A binder for this site on a polyketide cyclase from Oxalobacteraceae faces a mixed chemical problem. Aromatic rings, methionines and prolines lie close to charged and amide side chains, so the binder must cover nonpolar surface without stranding the polar groups beside it. Every structure and binding effect described here is computed, not measured.

The target sequence: MSDTTTLKETATAFLRLTAGGQVDDAFARYAAPGFRHHNPYFAADVATLRAAMKENAVRFPHMVYEVQRAIAEGPLVAVHARAVMEEGGMELATVHILRFEEGRIAEMWDIAQAAPVPMANRDGMF

The starting minibinder, 65 residues long: DAIELTYRNIQYLERQLEKMEKELEEAEEAGESDASIMVILYFIRILQSELQQVEQRYAMLLRNQ

A model of the two together, with the target as the first chain:
């Protein structure tokens, strides 16, 4: 079992690569063969998810993806991040939960919250 | 106040939804890929979910006024 520092680094690297459009590289390096996802807006097959990740990067070529924190317990890593889709545009708070098998990502869940404008909470989302 | 802030949240979400719906129409007309359409729909769904929740909050605030 990889230590939690290695798993957090792997999770963060995978998410940064996919956010930046280097989807094939990210999956080749870090994903297990049986990778599953649980985003409710996309079909279960991983090819559909990967195509969507590539298209997201094409649509938002200047997307900012900024990791705020990562938490690991056993084979699970949760990555909390700030995503800004474009300059002056939508800001999201995201959480990705990644389950590892043999040092590779086997399963992913994700949640996103759009920043309200205006925002009532002066401390922001992060 | 909370009523005014929530109303402004609704206005913002409606504008973002209008923008994304126009992008969807343009993408469909241009014959963009299924993946491109699904990305646009993903953001529309997030915005619709947020709008529904904020509208429920607004209605609740007005009832308690």
């Amino acid at each position: 079992m990889s230590d939690t520092t290695t798993l957090k680094e792997t999770a963060t690297a995978f998410l940064r690569l996919t956010a930046g459009g280097q989807v094939d590289d990210a999956f080749a390096r870090y994903a297990a063969p049986g990778f599953r996802h649980h985003n409710p807006y996309f079909a279960a097959d991983v090819a559909t998810l990967r195509a969507a990740m590539k298209e997201n990067a094409v649509r938002f070529p200047h997307m900012v993806y900024e990791v705020q924190r990562a938490i690991a317990e056993g084979p699970l890593v949760a990555v909390h991040a700030r995503a800004v889709m474009e300059e002056g545009g939508m800001e999201l708070a995201t959480v990705h939960i990644l389950r590892f098998e043999e040092g590779r990502i086997a399963e992913m869940w994700d949640i996103a919250q759009a920043a309200p404008v205006p925002m009532a909470n002066r401390d922001g989302m992060f | 106040d909370a009523i005014e802030l929530t109303y402004r949240n609704i206005q913002y979400l409606e504008r973002q939804l209008e923008k994304m719906e126009k992008e969807l129409e343009e993408a469909e007309e241009a014959g963009e890929s299924d993946a491109s359409i699904m990305v646009i729909l993903y953001f529309i769904r997030i915005l619709q979910s947020e709008l529904q929740q904020v509208e429920q909050r607004y209605a609740m605030l007005l009832r308690n006024q």

Two binder helices meet the target. Helix 1 runs along the target loop from Val117 to Ala120 and reaches Glu86. Helix 2 covers the target's Tyr41 and Phe42, a helical stretch from Ala51 to Arg59, and a nonpolar patch of Phe60, Met85 and Met90. Each mutant is compared with the parent sequence, meaning the best design so far.

We begin with F43Y, in helix 2. Here the mutation raises predicted binding. Phenylalanine already rests against the target's Phe60, Met85 and Met90. Tyrosine keeps those contacts and adds a hydrogen bond to target Asn56, so the gain probably comes from pairing a polar group without giving up the ring. F43Y is carried forward.

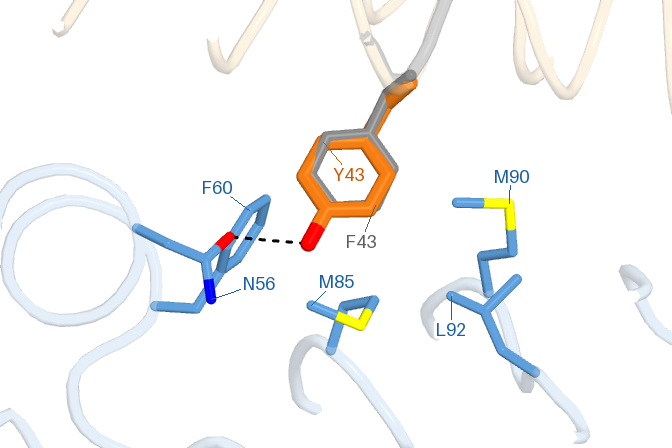
F43Y is shown with the old side chain in gray, the new one in orange, and target Asn56, Phe60, Met85, Met90 and Leu92 in blue. Each close-up shows one of several predicted models, with close polar atoms joined by dashes; the text goes by what most predictions agree on, which may be fewer bonds.

Now combine L5Y and V39T. Versus the parent sequence, this mutant is predicted to be the weaker binder. In helix 1, Tyr5 extends the leucine's contact with target Ala120 to Pro118 and Met119. In helix 2, Thr39 hydrogen-bonds to the backbone of target Ala52 but loses the valine's contact with Glu55. Added contacts need not help, and neither mutation can be blamed alone.

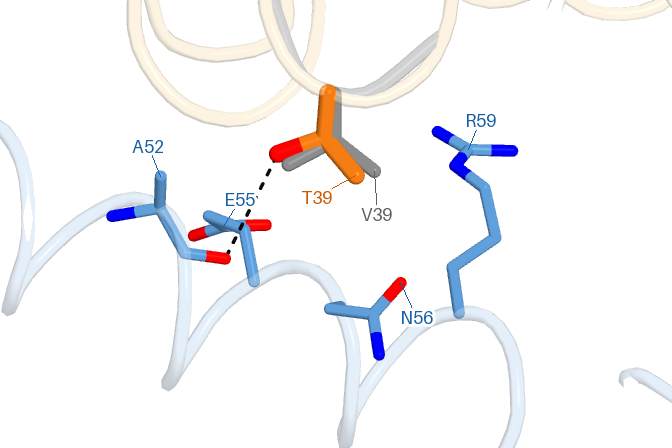
V39T is shown with target Ala52, Glu55, Asn56 and Arg59.

The model says Y43N greatly weakens the interface. Asparagine reaches target Met90 but loses Phe60, Met85 and the hydrogen bond to Asn56. A short amide apparently cannot cover the patch as a ring does, and the binder keeps Tyr43.

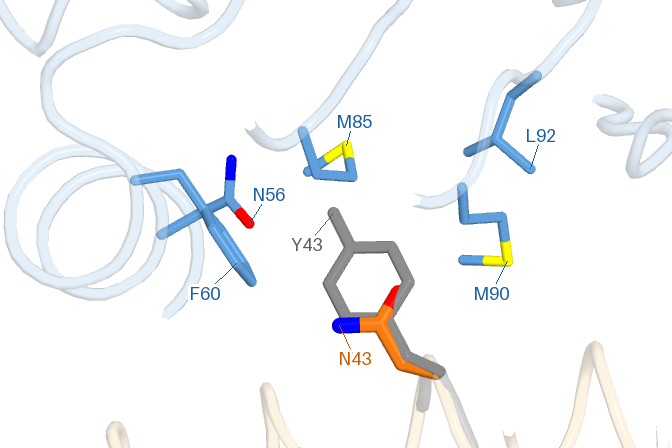
Y43N is shown with target Asn56, Phe60, Met85 and Met90.

With R45H in place in helix 2, the target is predicted to be engaged about as well as by the parent sequence. Both arginine and histidine lie against target Tyr41, and either flat group seems adequate. Elsewhere, binder Asn9 trades its hydrogen bond to the target's Pro118 backbone for contact with Pro116. Neutral mutations like this are not carried forward.

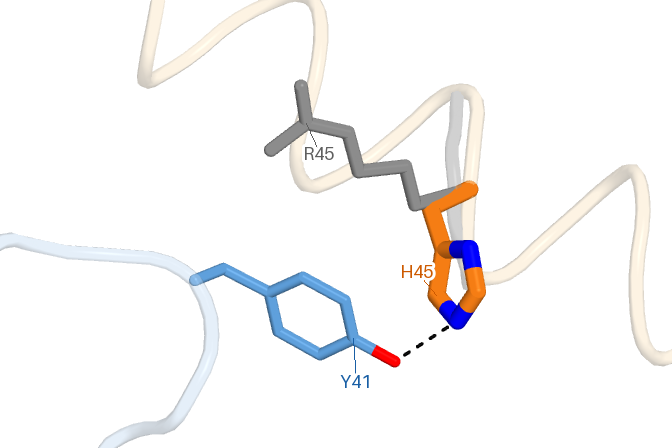
R45H is shown beside target Tyr41.

Predicted binding after S36Q is reduced. In helix 2, Ser36 touches target Glu55 and hydrogen-bonds to Arg59, whereas glutamine keeps only the Glu55 contact. The cost may be the lost bond, the difficulty of fitting a longer side chain, or both.

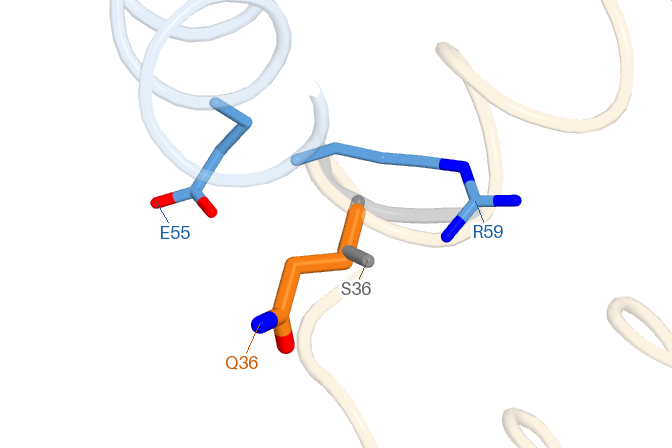
S36Q is shown with target Glu55 and Arg59.

Take E32Q and Y42E together. As I read the prediction, they are a large loss for binding. In the binder's loop, the salt bridge from Glu32 to target Arg59 becomes a hydrogen bond. In helix 2, Glu42 gains a hydrogen bond to target Asn39 but sits, as the tyrosine did, against the target's Tyr41 and Phe42. Losing a charge pair and pressing a carboxylate onto aromatic rings are both plausible costs, and this mutant cannot separate them.

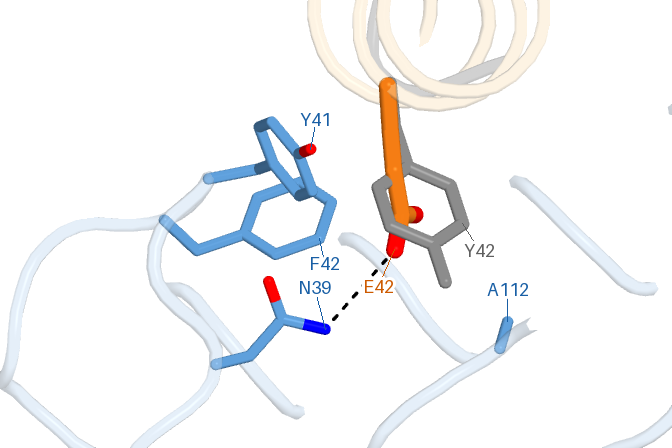
Y42E is shown with target Asn39, Tyr41, Phe42 and Ala112.

In helix 1, K19H keeps predicted binding steady. Lysine forms a salt bridge with target Glu86, which histidine hardly reaches. That bridge seems to contribute little, as is common where water competes for the charges.

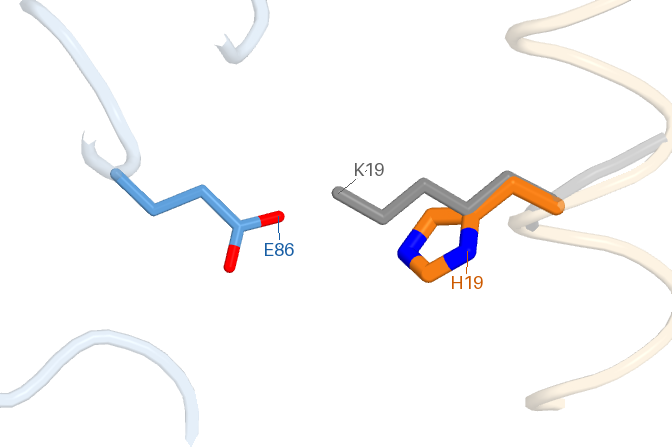
K19H is shown beside target Glu86.

Versus the parent sequence, the A35Q mutant is expected to bind more weakly. Ala35, in helix 2, nestles against the target's Ala51 and Glu55, while glutamine retains only Ala51. A methyl group probably suits this close approach of two helices better than a long amide.

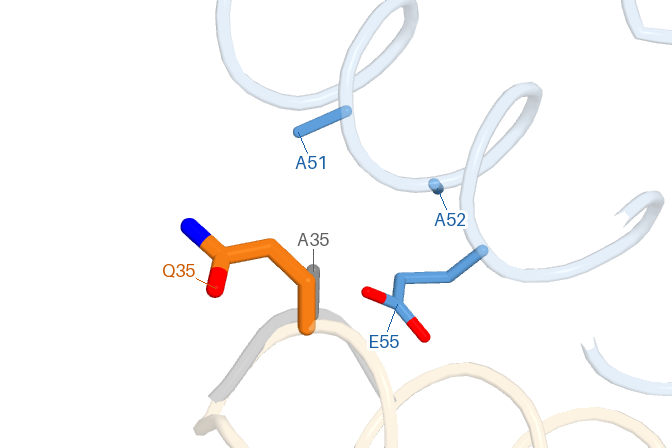
A35Q is shown with target Ala51, Ala52 and Glu55.

According to the model, Q16K leaves the interface intact. Gln16 in helix 1 has no consistent partner, and lysine only grazes the target's Gly88 and Gly89. The new charge appears to find nothing to pair with.

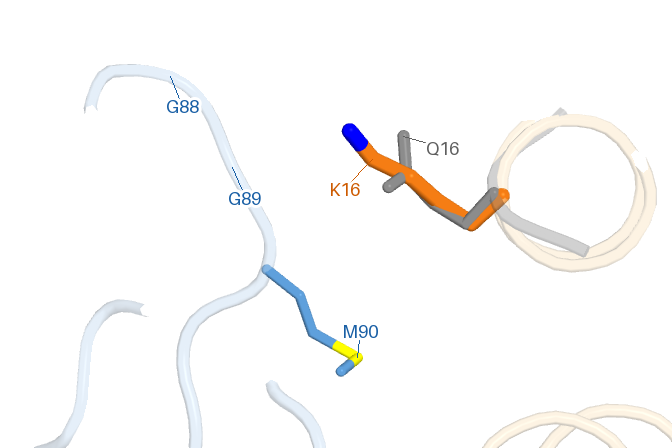
Q16K is shown with target Gly88, Gly89 and Met90.

With L5E and L41Q in place, the target is predicted to be engaged less well than by the parent sequence. Binder position 5 shifts from target Ala120 to Pro118, while position 41, in helix 2, has no regular target contact before or after. Binder Met38 gains contact with target Thr48, and binder Asn9 rearranges as it did with R45H. A charge beside the nonpolar loop may hurt, or Leu41 may support the binder's own fold, but neither idea is tested alone.

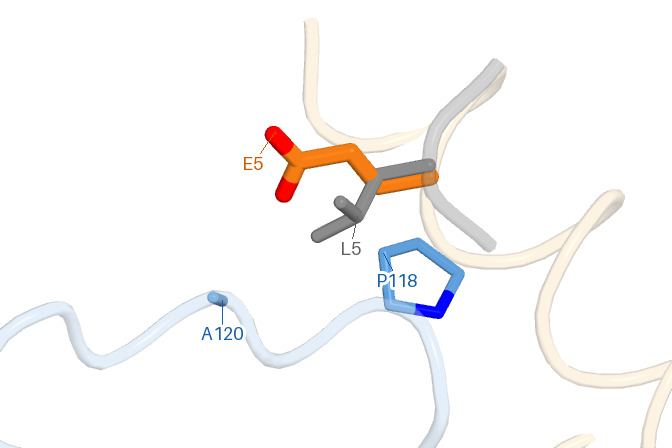
L5E is shown with target Pro118 and Ala120.

Computed binding after R8W is essentially unchanged. From helix 1, arginine and tryptophan both lean on target Pro118. The large ring finds no further partner, which may be why it adds nothing.

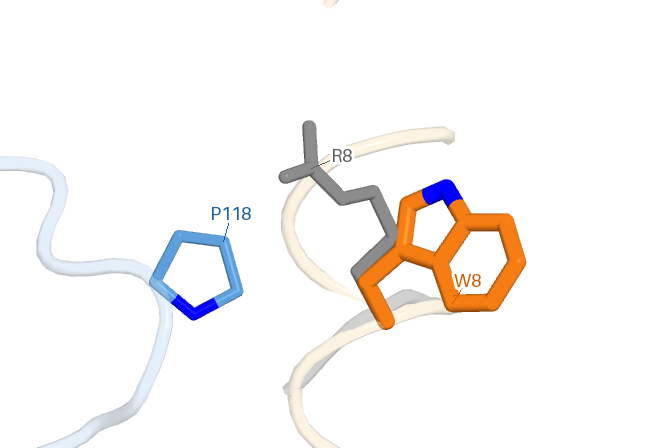
R8W is shown beside target Pro118.

Consider M20Y with E23Y, both in helix 1. I read the prediction as a gain for binding. Met20 has no stable target contact, but Tyr20 reaches the target's Phe60 and Met90. Glu23 forms a salt bridge with target Arg59 yet lies near the like charge of Glu86, and Tyr23 replaces that arrangement with a hydrogen bond to Glu86. Better nonpolar coverage, relief of repulsion, or both could be responsible. Both mutations join the parent sequence.

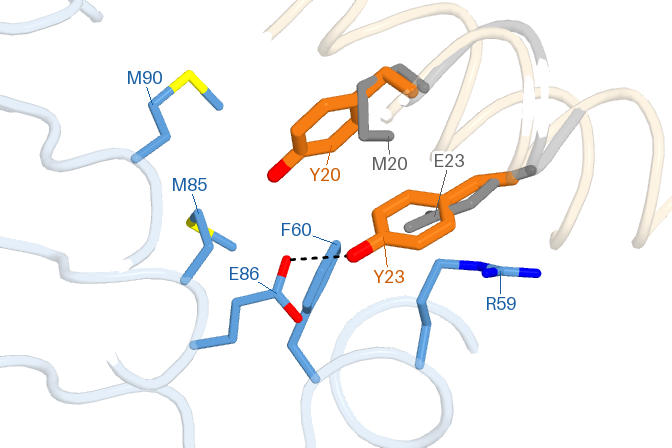
M20Y and E23Y are shown with target Arg59, Phe60, Met85, Glu86 and Met90.

Here S36A holds modelled binding steady. In the current parent sequence, Ser36 no longer hydrogen-bonds to target Arg59, and alanine preserves its remaining contact with Glu55. Read alongside S36Q, this suggests that a small side chain is enough.

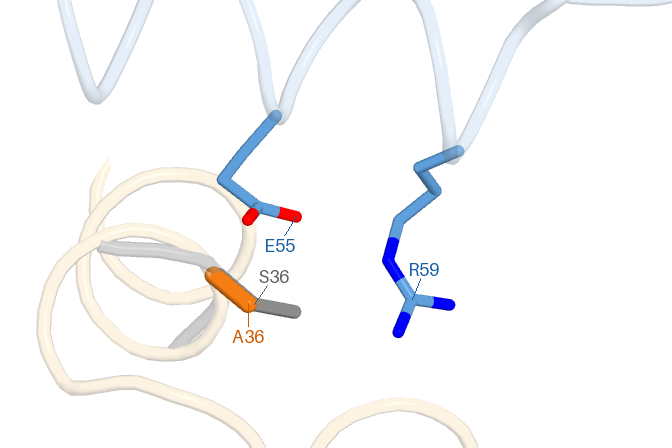
S36A is shown with target Glu55 and Arg59.

Against the parent sequence, R8M is predicted to give an equally good binder. Methionine meets target Pro118 just as arginine and tryptophan do, so the position seems to need neither a charge nor a ring.

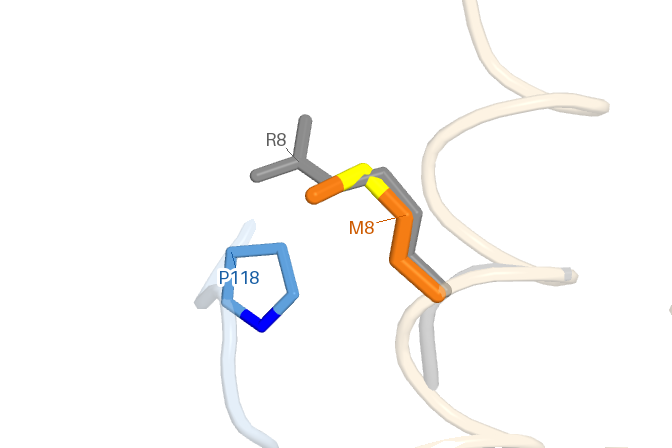
R8M is shown beside target Pro118.

The next mutant pairs Y12I with L47E, and the model says they sharply weaken the interface. In helix 1, Ile12 still touches target Val117, though it is smaller than tyrosine. In helix 2, Glu47 puts a carboxylate where leucine met target Met90, and binder Tyr43 loses a contact with target Leu92. Stripping water from a charge is a likely cost, but the missing ring at position 12 may also matter.

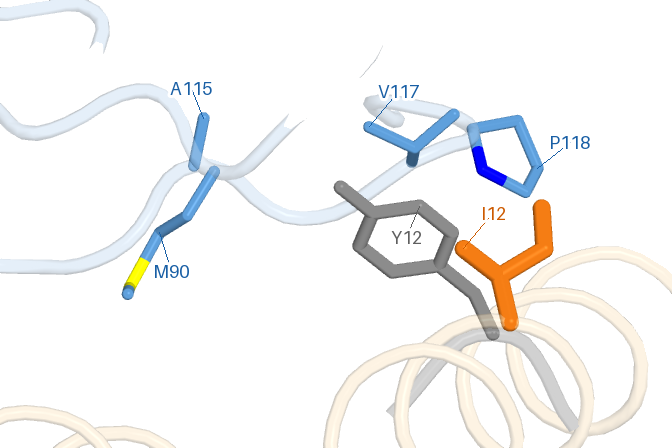
Y12I is shown with target Met90, Ala115, Val117 and Pro118.

With L13F in helix 1, the model has the target engaged better than by the parent sequence. Leucine makes no lasting contact, whereas phenylalanine reaches the target's Ala115 and Pro116. Binder Glu50 also comes against target Ala114. The longer, flat side chain probably closes a gap over nonpolar surface, and L13F is carried forward.

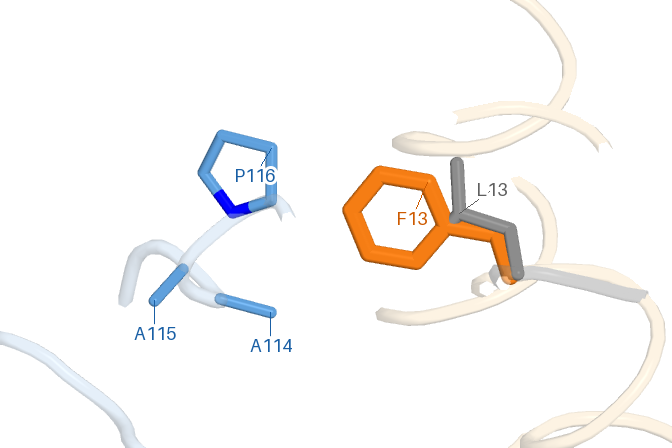
L13F is shown with target Ala114, Ala115 and Pro116.

Predicted binding after Q16M is about the same. Methionine turns glutamine's glancing approach to target Met90 into a proper contact, while binder Val39 loses touch with target Glu55. These changes may offset each other, though the contacts do not settle the matter.

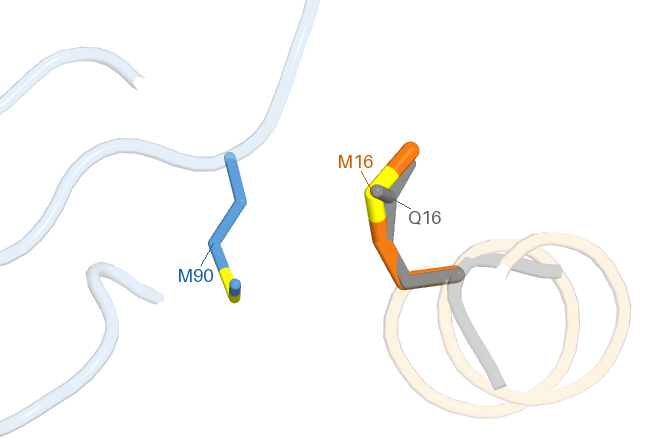
Q16M is shown beside target Met90.

As I see the prediction, S33L is a non-event for binding. From the binder's loop, serine and leucine alike only skim target Glu55, so the extra hydrocarbon presumably has little to cover.

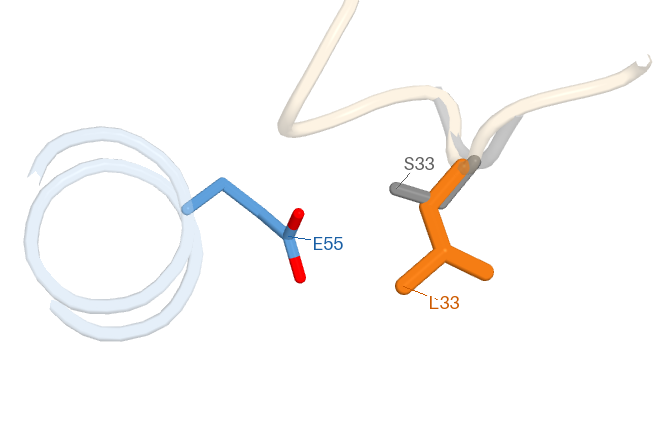
S33L is shown beside target Glu55.

Here Y43D lowers predicted binding. Like asparagine, aspartate retains target Met90 but gives up Phe60, Met85 and the hydrogen bond to Asn56, again pointing to the value of the ring. The drop is smaller than for Y43N, which the contacts do not explain, and the two mutants have different parent sequences.

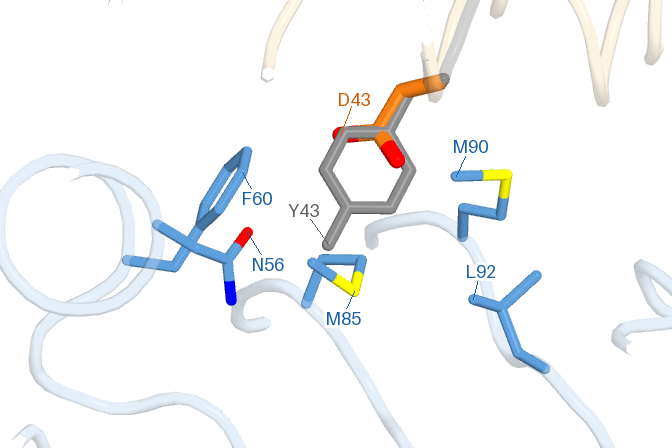
Y43D is shown with target Asn56, Phe60, Met85 and Met90.

The best design overall carries L13F, M20Y, E23Y and F43Y. It is predicted to bind far better than the starting design, and its interface is modelled with confidence.

Its sequence: DAIELTYRNIQYFERQLEKYEKYLEEAEEAGESDASIMVILYYIRILQSELQQVEQRYAMLLRNQ

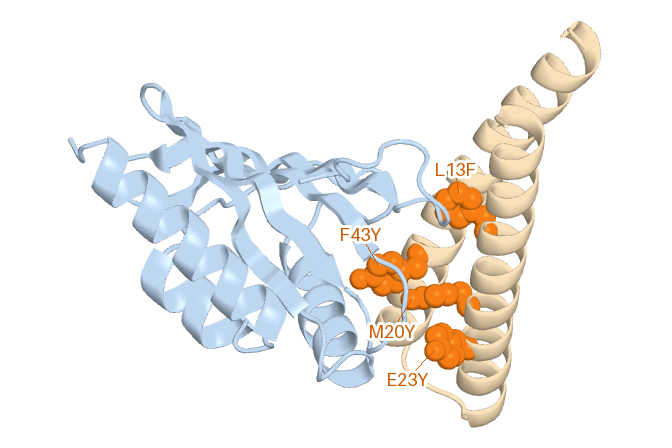
The whole final complex is shown with the target in pale blue, the binder in pale orange, and the side chains from L13F, M20Y, E23Y and F43Y as orange spheres.

What, then, does this target want? The predictions favor aromatic side chains that reach its nonpolar surfaces. Binder Tyr43 is the clearest case, covering the target's Phe60, Met85 and Met90 while hydrogen-bonding to Asn56. Binder Phe13 adds coverage of target Ala115 and Pro116. Tyrosines at binder positions 20 and 23 are favored as a pair, one over the nonpolar patch and the other bonded to target Glu86. Where helix 2 meets the target helix, small residues are preferred: alanine at binder position 35, and serine or alanine at 36.

The predictions also favor keeping the binder's Tyr12 with Leu47, and Glu32 with Tyr42, and less strongly Leu5, Val39 and Leu41, although all that evidence comes from double mutants. Binder positions 8, 16, 19, 33 and 45 tolerate the substitutions tried without benefiting from them. The changes to avoid are short polar residues at binder position 43, glutamine at 35 or 36 and, less certainly, carboxylates placed against the target's aromatic rings, methionines and prolines.